# Reading an antibody interface on a bacterial oxidoreductase

Our target is a bacterial NAD(P)H-dependent oxidoreductase, with this sequence: MYDSTRKISDDDIDNIKEILRLSPSSINGQPWKFTIISNKEIKDKLSLASMSNAERVKNCSHLLVLSRIDDLSIYDKHMHKNLDPRVIPYYEQVIKVSDETAKNWYKNQVYLAMGFILAALGTMEIDSTPMEGIEPQKYKEILNLEGYMPVLALALGYRDKNDFNQVSISPKQRLPISEIIEEIK

Our starting binder is an antibody Fv, with these heavy and light variable domains: VH: QVQLQQSGPRLVRPSQTLSLTCAISGDSVDNPNADWSWIRQSPSRGLEWLGRTFVYLVWINDYAVSVKSRITVNPDTSRNQFTLQLNSVTPEDTALYYCARNLTEGDRVLINFAYWGQGTLVTVSS VL: QSALTQPASVSGSPGQSITISCTGTSSDVDLLKRLSWYQQHPDKAPKVLLYEVSKRASGVSSRFSGSKSGNTASLTISGLQAEDQADYHCSSADSTLGIVFGGGTKLTVL

In silico complex, binder last:
Amino acid sequence: MYDSTRKISDDDIDNIKEILRLSPSSINGQPWKFTIISNKEIKDKLSLASMSNAERVKNCSHLLVLSRIDDLSIYDKHMHKNLDPRVIPYYEQVIKVSDETAKNWYKNQVYLAMGFILAALGTMEIDSTPMEGIEPQKYKEILNLEGYMPVLALALGYRDKNDFNQVSISPKQRLPISEIIEEIK
Amino acid sequence: QVQLQQSGPRLVRPSQTLSLTCAISGDSVDNPNADWSWIRQSPSRGLEWLGRTFVYLVWINDYAVSVKSRITVNPDTSRNQFTLQLNSVTPEDTALYYCARNLTEGDRVLINFAYWGQGTLVTVSS
Amino acid sequence: QSALTQPASVSGSPGQSITISCTGTSSDVDLLKRLSWYQQHPDKAPKVLLYEVSKRASGVSSRFSGSKSGNTASLTISGLQAEDQADYHCSSADSTLGIVFGGGTKLTVL
Repeated sequence: MYDSTRKISDDDIDNIKEILRLSPSSINGQPWKFTIISNKEIKDKLSLASMSNAERVKNCSHLLVLSRIDDLSIYDKHMHKNLDPRVIPYYEQVIKVSDETAKNWYKNQVYLAMGFILAALGTMEIDSTPMEGIEPQKYKEILNLEGYMPVLALALGYRDKNDFNQVSISPKQRLPISEIIEEIK
Repeated sequence: QVQLQQSGPRLVRPSQTLSLTCAISGDSVDNPNADWSWIRQSPSRGLEWLGRTFVYLVWINDYAVSVKSRITVNPDTSRNQFTLQLNSVTPEDTALYYCARNLTEGDRVLINFAYWGQGTLVTVSS
Repeated sequence: QSALTQPASVSGSPGQSITISCTGTSSDVDLLKRLSWYQQHPDKAPKVLLYEVSKRASGVSSRFSGSKSGNTASLTISGLQAEDQADYHCSSADSTLGIVFGGGTKLTVL
């Protein structure tokens, strides 16, 4: 549960923007758009498209929407403008086998950026909650995201001090190291 | 020292396949800092790039639009060579054919054809 | 037709400077940044003179220089010599068309 009276500083938001800009991607492809929202009226509209995440969207300081390219012609223009021409035949022959494989690849890069920003937010003492439970088409319409499709959203802010379910009451559960990690020396 | 040596038939009949080989010494066909091209020259069209093969993470082929439906360029790492196959030739494919190495610098594409084969005049005629 | 356009011929006298143009017609705004120049004598393969507009290939005389302005690249040959009589070609990588060559320019030394 987020404390709606606490807001992330403009300096921290500027740092978040720079971290997002520096996110790694395959072939430096950067097939994404990030939207940071603090406007209450827009967050209230988005909360109605956020399923069980509605309260979190309403009460967080900022909502980060992570979108992939959805119009392949936009990515074709980006690639031809910004990437080395040697990359273009690799993308066309290996990545864009179909429109579906291209869009899945875009989505994978967005998740890489999400992991990147989550790690950074942990060091900034900013609480965050990734949310796949959104209605992407409604988010797209509310935010006027022509040529992009929301993949997930990230609630950013500060949790309510009375929400002790995080660490002291409900420790995070993870698979044992031996089940998921093999080290070969 | 890098050298490119061409071989293949000089006379090809219409509708047949033109096949040429470019043998490489002094470099490897899988050199990630090079791409390997076929270029032809005729009085009517001047120099015309046909296609290339190179390694960028995997093997990539890249072909000129004008011949894309008829061309194959294949690397052969075991023999350190690359080949041209151009299907369904017509007299318009009569030209002087060159293989050439284009050098790249890191991840950046340069157009620097510093090494060329000796050229093979291929005539397409019945 | 071609993304790179050259004049069909140019001429000059020994000792003069001449310039050969190569004009881009592609929507690729970076086309001319990757431009290279080749000299070709009769019955010989092309020989690279310049790459990346103005960088001289190994062993190429400083009499050969390159520049670009707007949508046109230029090869300048100073102190023209009889052996400079040859065909000259420009080339680049187009983001859509792949590798492209200009139509070639025949230089005659009078």

The site combines helical residues His80, Lys81, Val87 through Tyr90, Gln93 and Val94 with loop residues Ile27, Asp84, Pro85 and Arg86. Target residues carry no prefix, while H: and L: mark the binder's heavy and light chains. Numbering runs sequentially along each chain and follows no antibody scheme.

At the start, the heavy chain surrounds Arg86 and lays CDR-H2 across Val87, Pro89 and Tyr90, while the light chain meets His80 and Pro85. Every structure and outcome here is computed, with no binding measurement behind it. We compare each mutant with the incumbent, the best design so far.

## 1. H:Ala34Ile

Predicted affinity for the H:Ala34Ile variant goes up, and it becomes the incumbent. In CDR-H1, alanine makes a backbone hydrogen bond to Arg86, whereas isoleucine only grazes that residue. H:Thr104 also loses its hydrogen bond to Arg86, but H:Asp35 now rests against the arginine and L:Thr96 bonds to His80. The benefit may therefore be indirect, arising as the interface resettles.

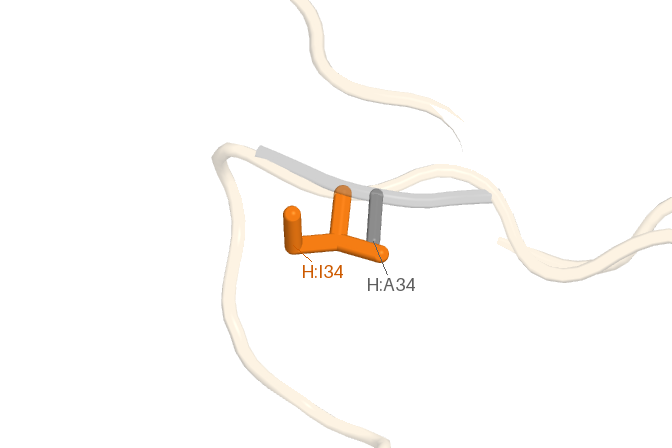
H:Ala34Ile is shown with the old side chain gray and the new one orange; target residues are blue in these close-ups, though none is near enough to appear here. Here and below, any dashes link polar atoms that lie close in one sampled model; some don't hold up in repeat predictions, and the text doesn't count them.

## 2. H:Arg52Lys and H:Ile60Trp

With H:Arg52Lys and H:Ile60Trp, the modelled association seems to deteriorate sharply. In the incumbent's CDR-H2, H:Arg52 brushes Pro85, Arg86 and Pro89, and H:Ile60 sits against Tyr90. The mutant cannot be placed reliably on the target. Tryptophan may be too bulky here, but we cannot separate its effect from that of the lysine.

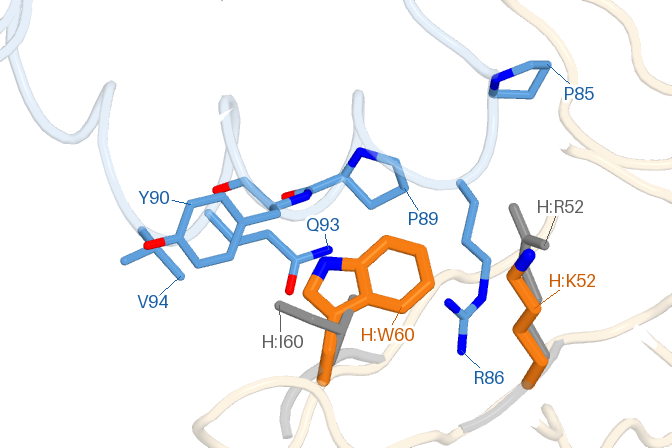
H:Arg52Lys and H:Ile60Trp are overlaid on the incumbent's pose, near Pro85, Arg86, Pro89 and Tyr90.

## 3. H:Phe54Tyr and L:Asp30Asn

As for H:Phe54Tyr with L:Asp30Asn, the binder ends up binding better in the prediction, and we carry both forward. The CDR-H2 tyrosine keeps phenylalanine's ring against Arg86 and adds a hydrogen bond to its backbone. In CDR-L1, aspartate hardly reaches Lys81, while asparagine bonds to its backbone. H:Arg52 also gains a bond to the backbone of Pro85.

Both new side chains can donate hydrogen bonds, which plausibly suits exposed main chain, though neither mutation can claim the credit alone.

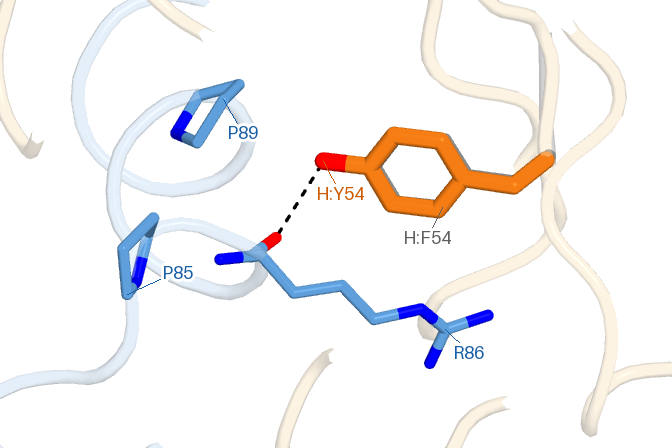
H:Phe54Tyr appears with Pro85, Arg86 and Pro89.

## 4. H:Thr104Gln

Honestly, the H:Thr104Gln mutant looks like a step backward in predicted binding. Either side chain lies against Arg86 from CDR-H3. However, the bond from H:Arg52 to Pro85 disappears, and H:Val109 replaces H:Arg108 in packing against Asp84. The longer glutamine may be disturbing its neighbours without adding a bond of its own.

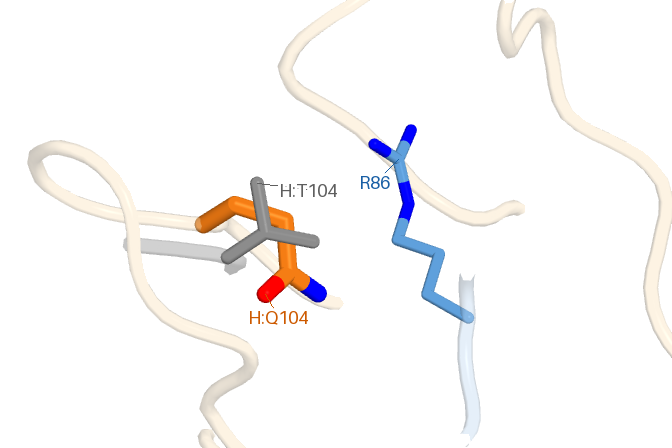
H:Thr104Gln is shown beside Arg86.

## 5. H:Ile34Ala

H:Ile34Ala is a probable wash for computed binding, so isoleucine stays. Both residues only skim Arg86. Notice that this undoes our first mutation at no clear cost. The advantage of isoleucine apparently depends on the surrounding sequence, which has since changed.

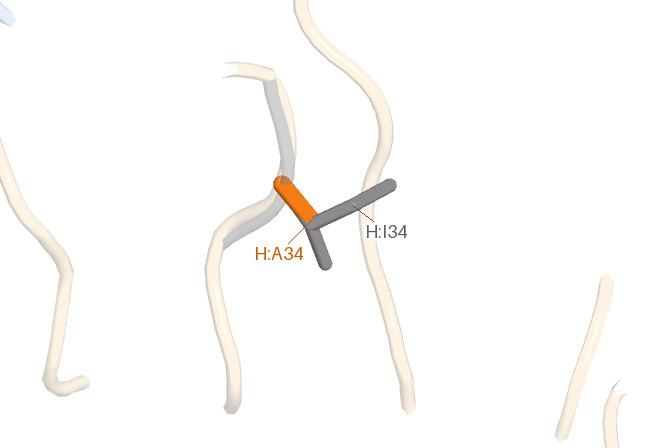
H:Ile34Ala is shown with no target residue close enough to draw.

## 6. H:Tyr56Phe

Predicted affinity for the H:Tyr56Phe variant stays about the same, and we keep tyrosine. Both rings, projecting from CDR-H2, nestle against Ile27, Val87 and Tyr90. That patch is largely hydrophobic, so the hydroxyl appears dispensable.

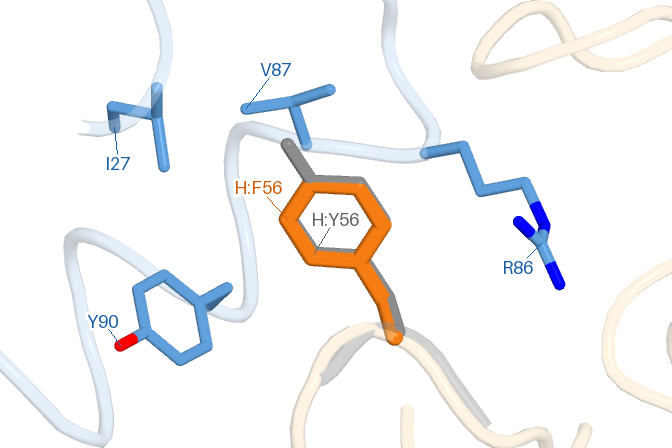
H:Tyr56Phe appears among Ile27, Arg86, Val87 and Tyr90.

## 7. H:Arg108Lys

With H:Arg108Lys, the modelled association seems to hold, and the incumbent is unchanged. Lysine leans on Asp84 from CDR-H3 just as arginine does. Both are long and positively charged, which probably makes either a reasonable neighbour for that acidic residue.

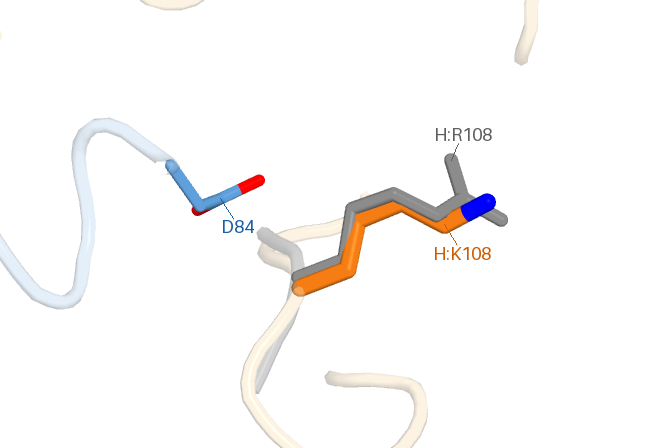
H:Arg108Lys is shown beside Asp84.

## 8. H:Tyr56Val

As for H:Tyr56Val, the binder is predicted to end up binding far worse. Valine retains Tyr90 but loses Ile27 and Val87. Elsewhere, H:Arg52 loses its bond to Pro85, H:Arg108 stops packing against Asp84, and H:Val109 trades its backbone bond to Asp84 for simple packing. Hydrophobicity alone seems insufficient, since the short side chain fails to span the patch.

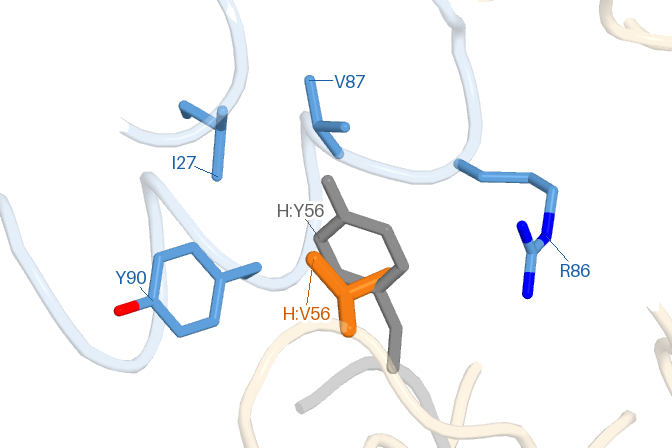
H:Tyr56Val appears with Ile27, Arg86, Val87 and Tyr90.

## 9. L:Thr96Leu

The L:Thr96Leu mutant honestly looks like a wash in the prediction. In the incumbent, this CDR-L3 threonine makes only glancing contact with His80. Leucine settles against the histidine, but the closer contact brings no evident advantage, so threonine remains.

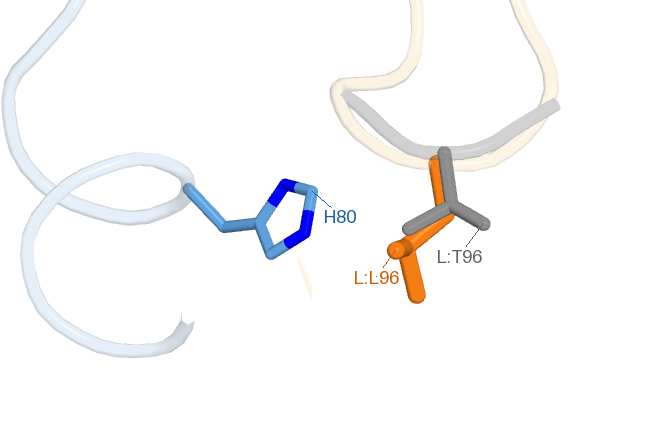
L:Thr96Leu is shown beside His80.

## 10. L:Thr96Ile

For L:Thr96Ile, the computed verdict is another probable wash, and we leave it behind. Isoleucine also turns threonine's light touch on His80 into packing. Extra hydrophobic surface seems to earn little here, wherever the side chain branches.

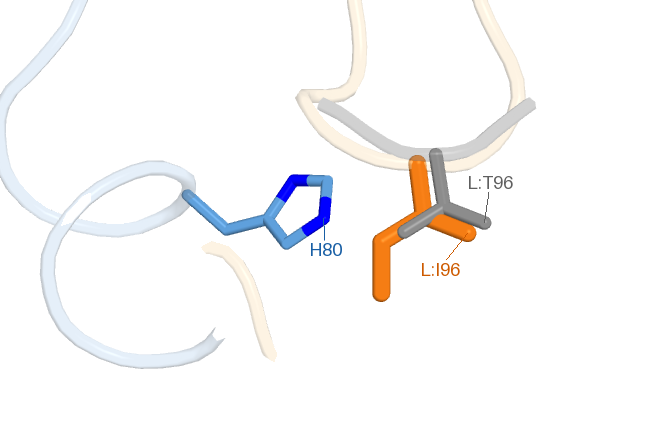
L:Thr96Ile appears next to His80.

## 11. L:Thr96Ser

Predicted affinity for the L:Thr96Ser variant stays essentially level. Serine forms a hydrogen bond to His80, which threonine scarcely contacts. Since neither packing nor hydrogen bonding changes the outcome, this position looks tolerant, and the incumbent stands.

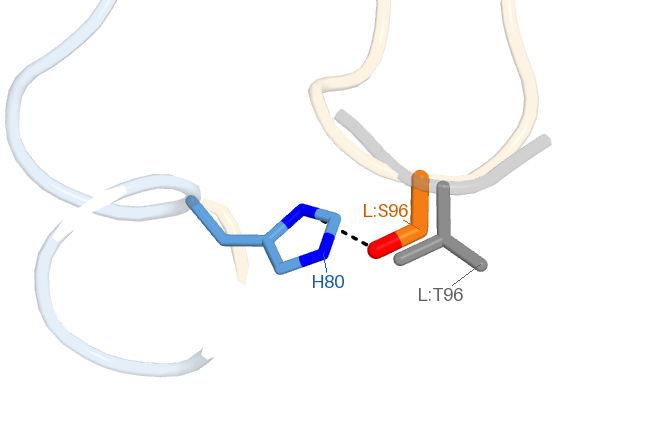
L:Thr96Ser is drawn with His80.

## 12. H:Leu57Gly

With H:Leu57Gly, the computed association seems to hold. Leucine in CDR-H2 rests on Tyr90, while glycine has no persistent contact with the target. We keep leucine, but its contact appears expendable, perhaps because H:Tyr56, H:Val58 and H:Ile60 also cover Tyr90.

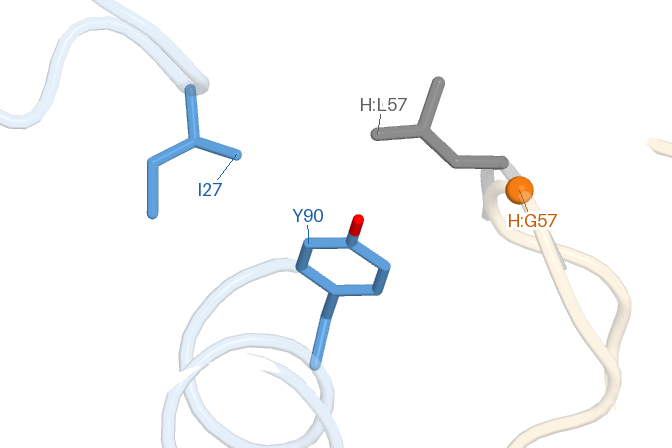
H:Leu57Gly is shown with Ile27 and Tyr90.

## 13. H:Ile60Arg

As for H:Ile60Arg, expected binding ends up far worse. Isoleucine offers Tyr90 a compact, nonpolar surface. With arginine we get no dependable bound structure, so there are no new contacts to read. A long, charged side chain probably fits poorly here, and this time the loss traces to position 60 alone.

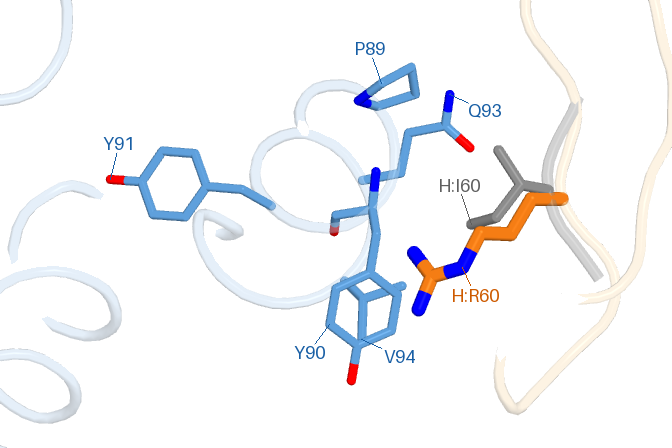
H:Ile60Arg is overlaid on the incumbent's pose, near Pro89, Tyr90, Tyr91, Gln93 and Val94.

## 14. H:Leu57Trp and H:Ile60Ala

Frankly, the mutant with H:Leu57Trp and H:Ile60Ala looks like a large step backward in predicted binding. Both original residues contact Tyr90. Tryptophan keeps that contact and adds Ile27, while alanine meets Pro89 instead.

The binder also shifts on the target. H:Asp35 loses its packing and salt bridge with Arg86, and H:Arg52 loses its bond to Pro85. New contacts from H:Tyr56 and H:Thr104 to Arg86, and from H:Val58 to Pro89, do not compensate. Added bulk at 57, lost bulk at 60, or both could be responsible.

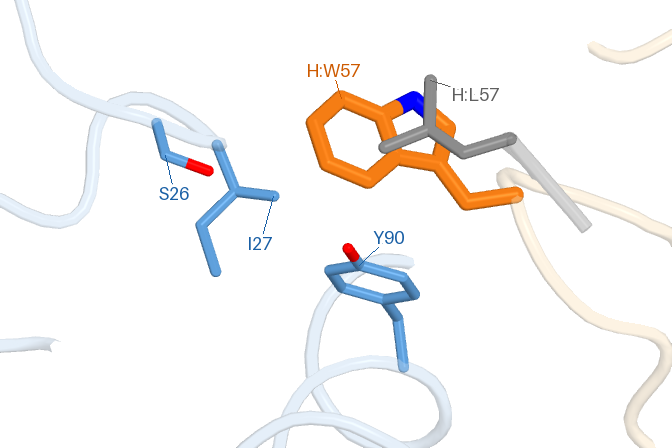
H:Leu57Trp appears with Ser26, Ile27 and Tyr90.

## 15. H:Tyr56Lys

For H:Tyr56Lys, the prediction is a probable impairment, and a severe one. Tyrosine spans Ile27, Val87 and Tyr90, whereas the lysine mutant finds no trustworthy placement. A flexible, charged chain is presumably a poor substitute on this hydrophobic patch. Taken with phenylalanine and valine, this suggests a preference for an aromatic ring.

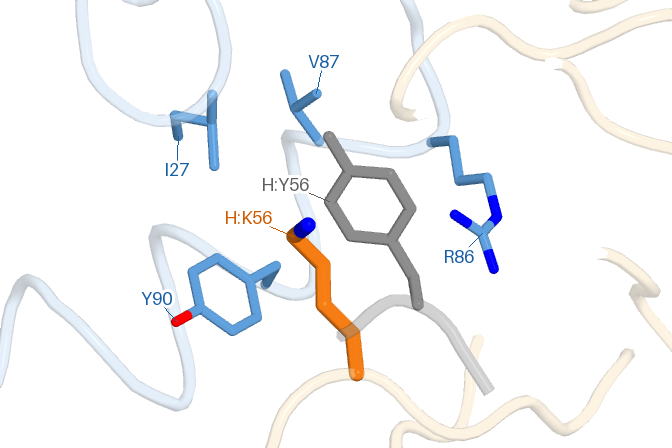
H:Tyr56Lys is drawn with Ile27, Arg86, Val87 and Tyr90.

## 16. H:Thr104Trp and H:Arg108His

Predicted affinity for the variant with H:Thr104Trp and H:Arg108His goes down. Tryptophan keeps threonine's contact with Arg86 and also reaches Asp84, while histidine retains little of arginine's packing on Asp84. H:Ile34 gains a backbone bond to Arg86, H:Val109 moves its packing from Arg86 to Asp84, and H:Arg52 again loses its bond to Pro85. Crowding at 104 or the shorter, mostly neutral histidine might explain the decline.

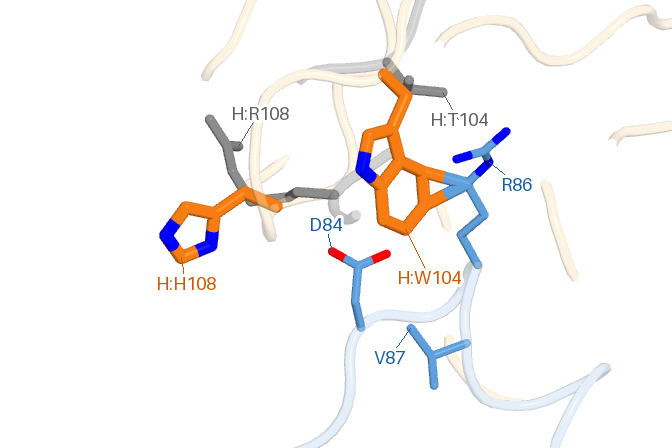
H:Thr104Trp and H:Arg108His appear with Asp84, Arg86 and Val87.

## 17. H:Leu103Gly

With H:Leu103Gly, the modelled association seems to improve, and this mutant becomes the incumbent. Neither leucine nor glycine at this CDR-H3 position holds a stable contact with the target, so contacts do not explain the gain. Glycine might let the loop settle more comfortably, but that is conjecture.

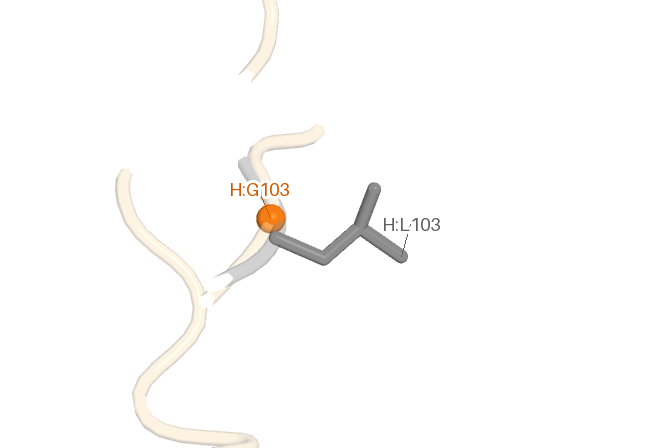
H:Leu103Gly is shown with no target residue near enough to draw.

## What this target wants

The best design overall carries H:Ala34Ile, H:Phe54Tyr, H:Leu103Gly and L:Asp30Asn. It is predicted to bind far better than the start, with a confidently modelled interface.

Here is its sequence: VH: QVQLQQSGPRLVRPSQTLSLTCAISGDSVDNPNIDWSWIRQSPSRGLEWLGRTYVYLVWINDYAVSVKSRITVNPDTSRNQFTLQLNSVTPEDTALYYCARNGTEGDRVLINFAYWGQGTLVTVSS VL: QSALTQPASVSGSPGQSITISCTGTSSDVNLLKRLSWYQQHPDKAPKVLLYEVSKRASGVSSRFSGSKSGNTASLTISGLQAEDQADYHCSSADSTLGIVFGGGTKLTVL

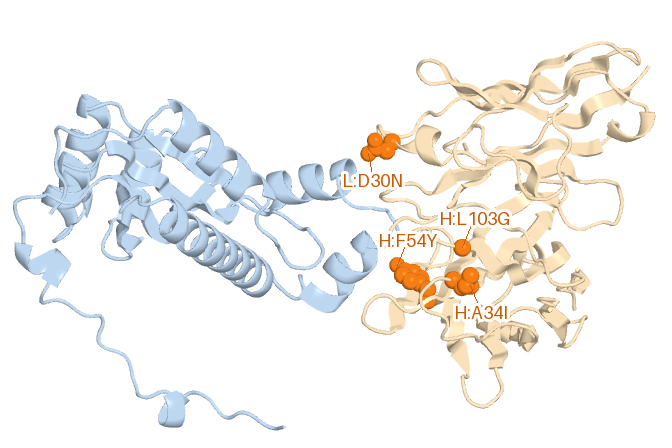
The whole final complex shows the target in pale blue, the binder in pale orange, and side chains that differ from the start as orange spheres.

The predictions favor hydrophobic coverage around Tyr90. That means an aromatic ring at H:56, either tyrosine or phenylalanine, reaching Ile27 and Val87 as well, and a compact nonpolar isoleucine at H:60.

Around Arg86 they favor a polar network supported by packing. H:Asp35 supplies a salt bridge, H:Tyr54 a ring and a bond to the backbone, and H:Thr104 a small packing partner. H:Arg52 bonds to the backbone of Pro85, a link missing in several mutants predicted to bind worse. Asp84 accepts arginine or lysine at H:108 and takes a backbone bond from H:Val109, while L:Asn30 and L:Ser95 bond to the Lys81 backbone and to His80, respectively.

Away from direct contact, glycine is favored over leucine at H:103. There is latitude at L:96, and room for glycine at H:57 or, in the later background, alanine at H:34. What the predictions tell us to avoid is a small or positively charged replacement for the ring at H:56, arginine at H:60 and, more tentatively, other big changes in size at H:60 or longer side chains at H:104.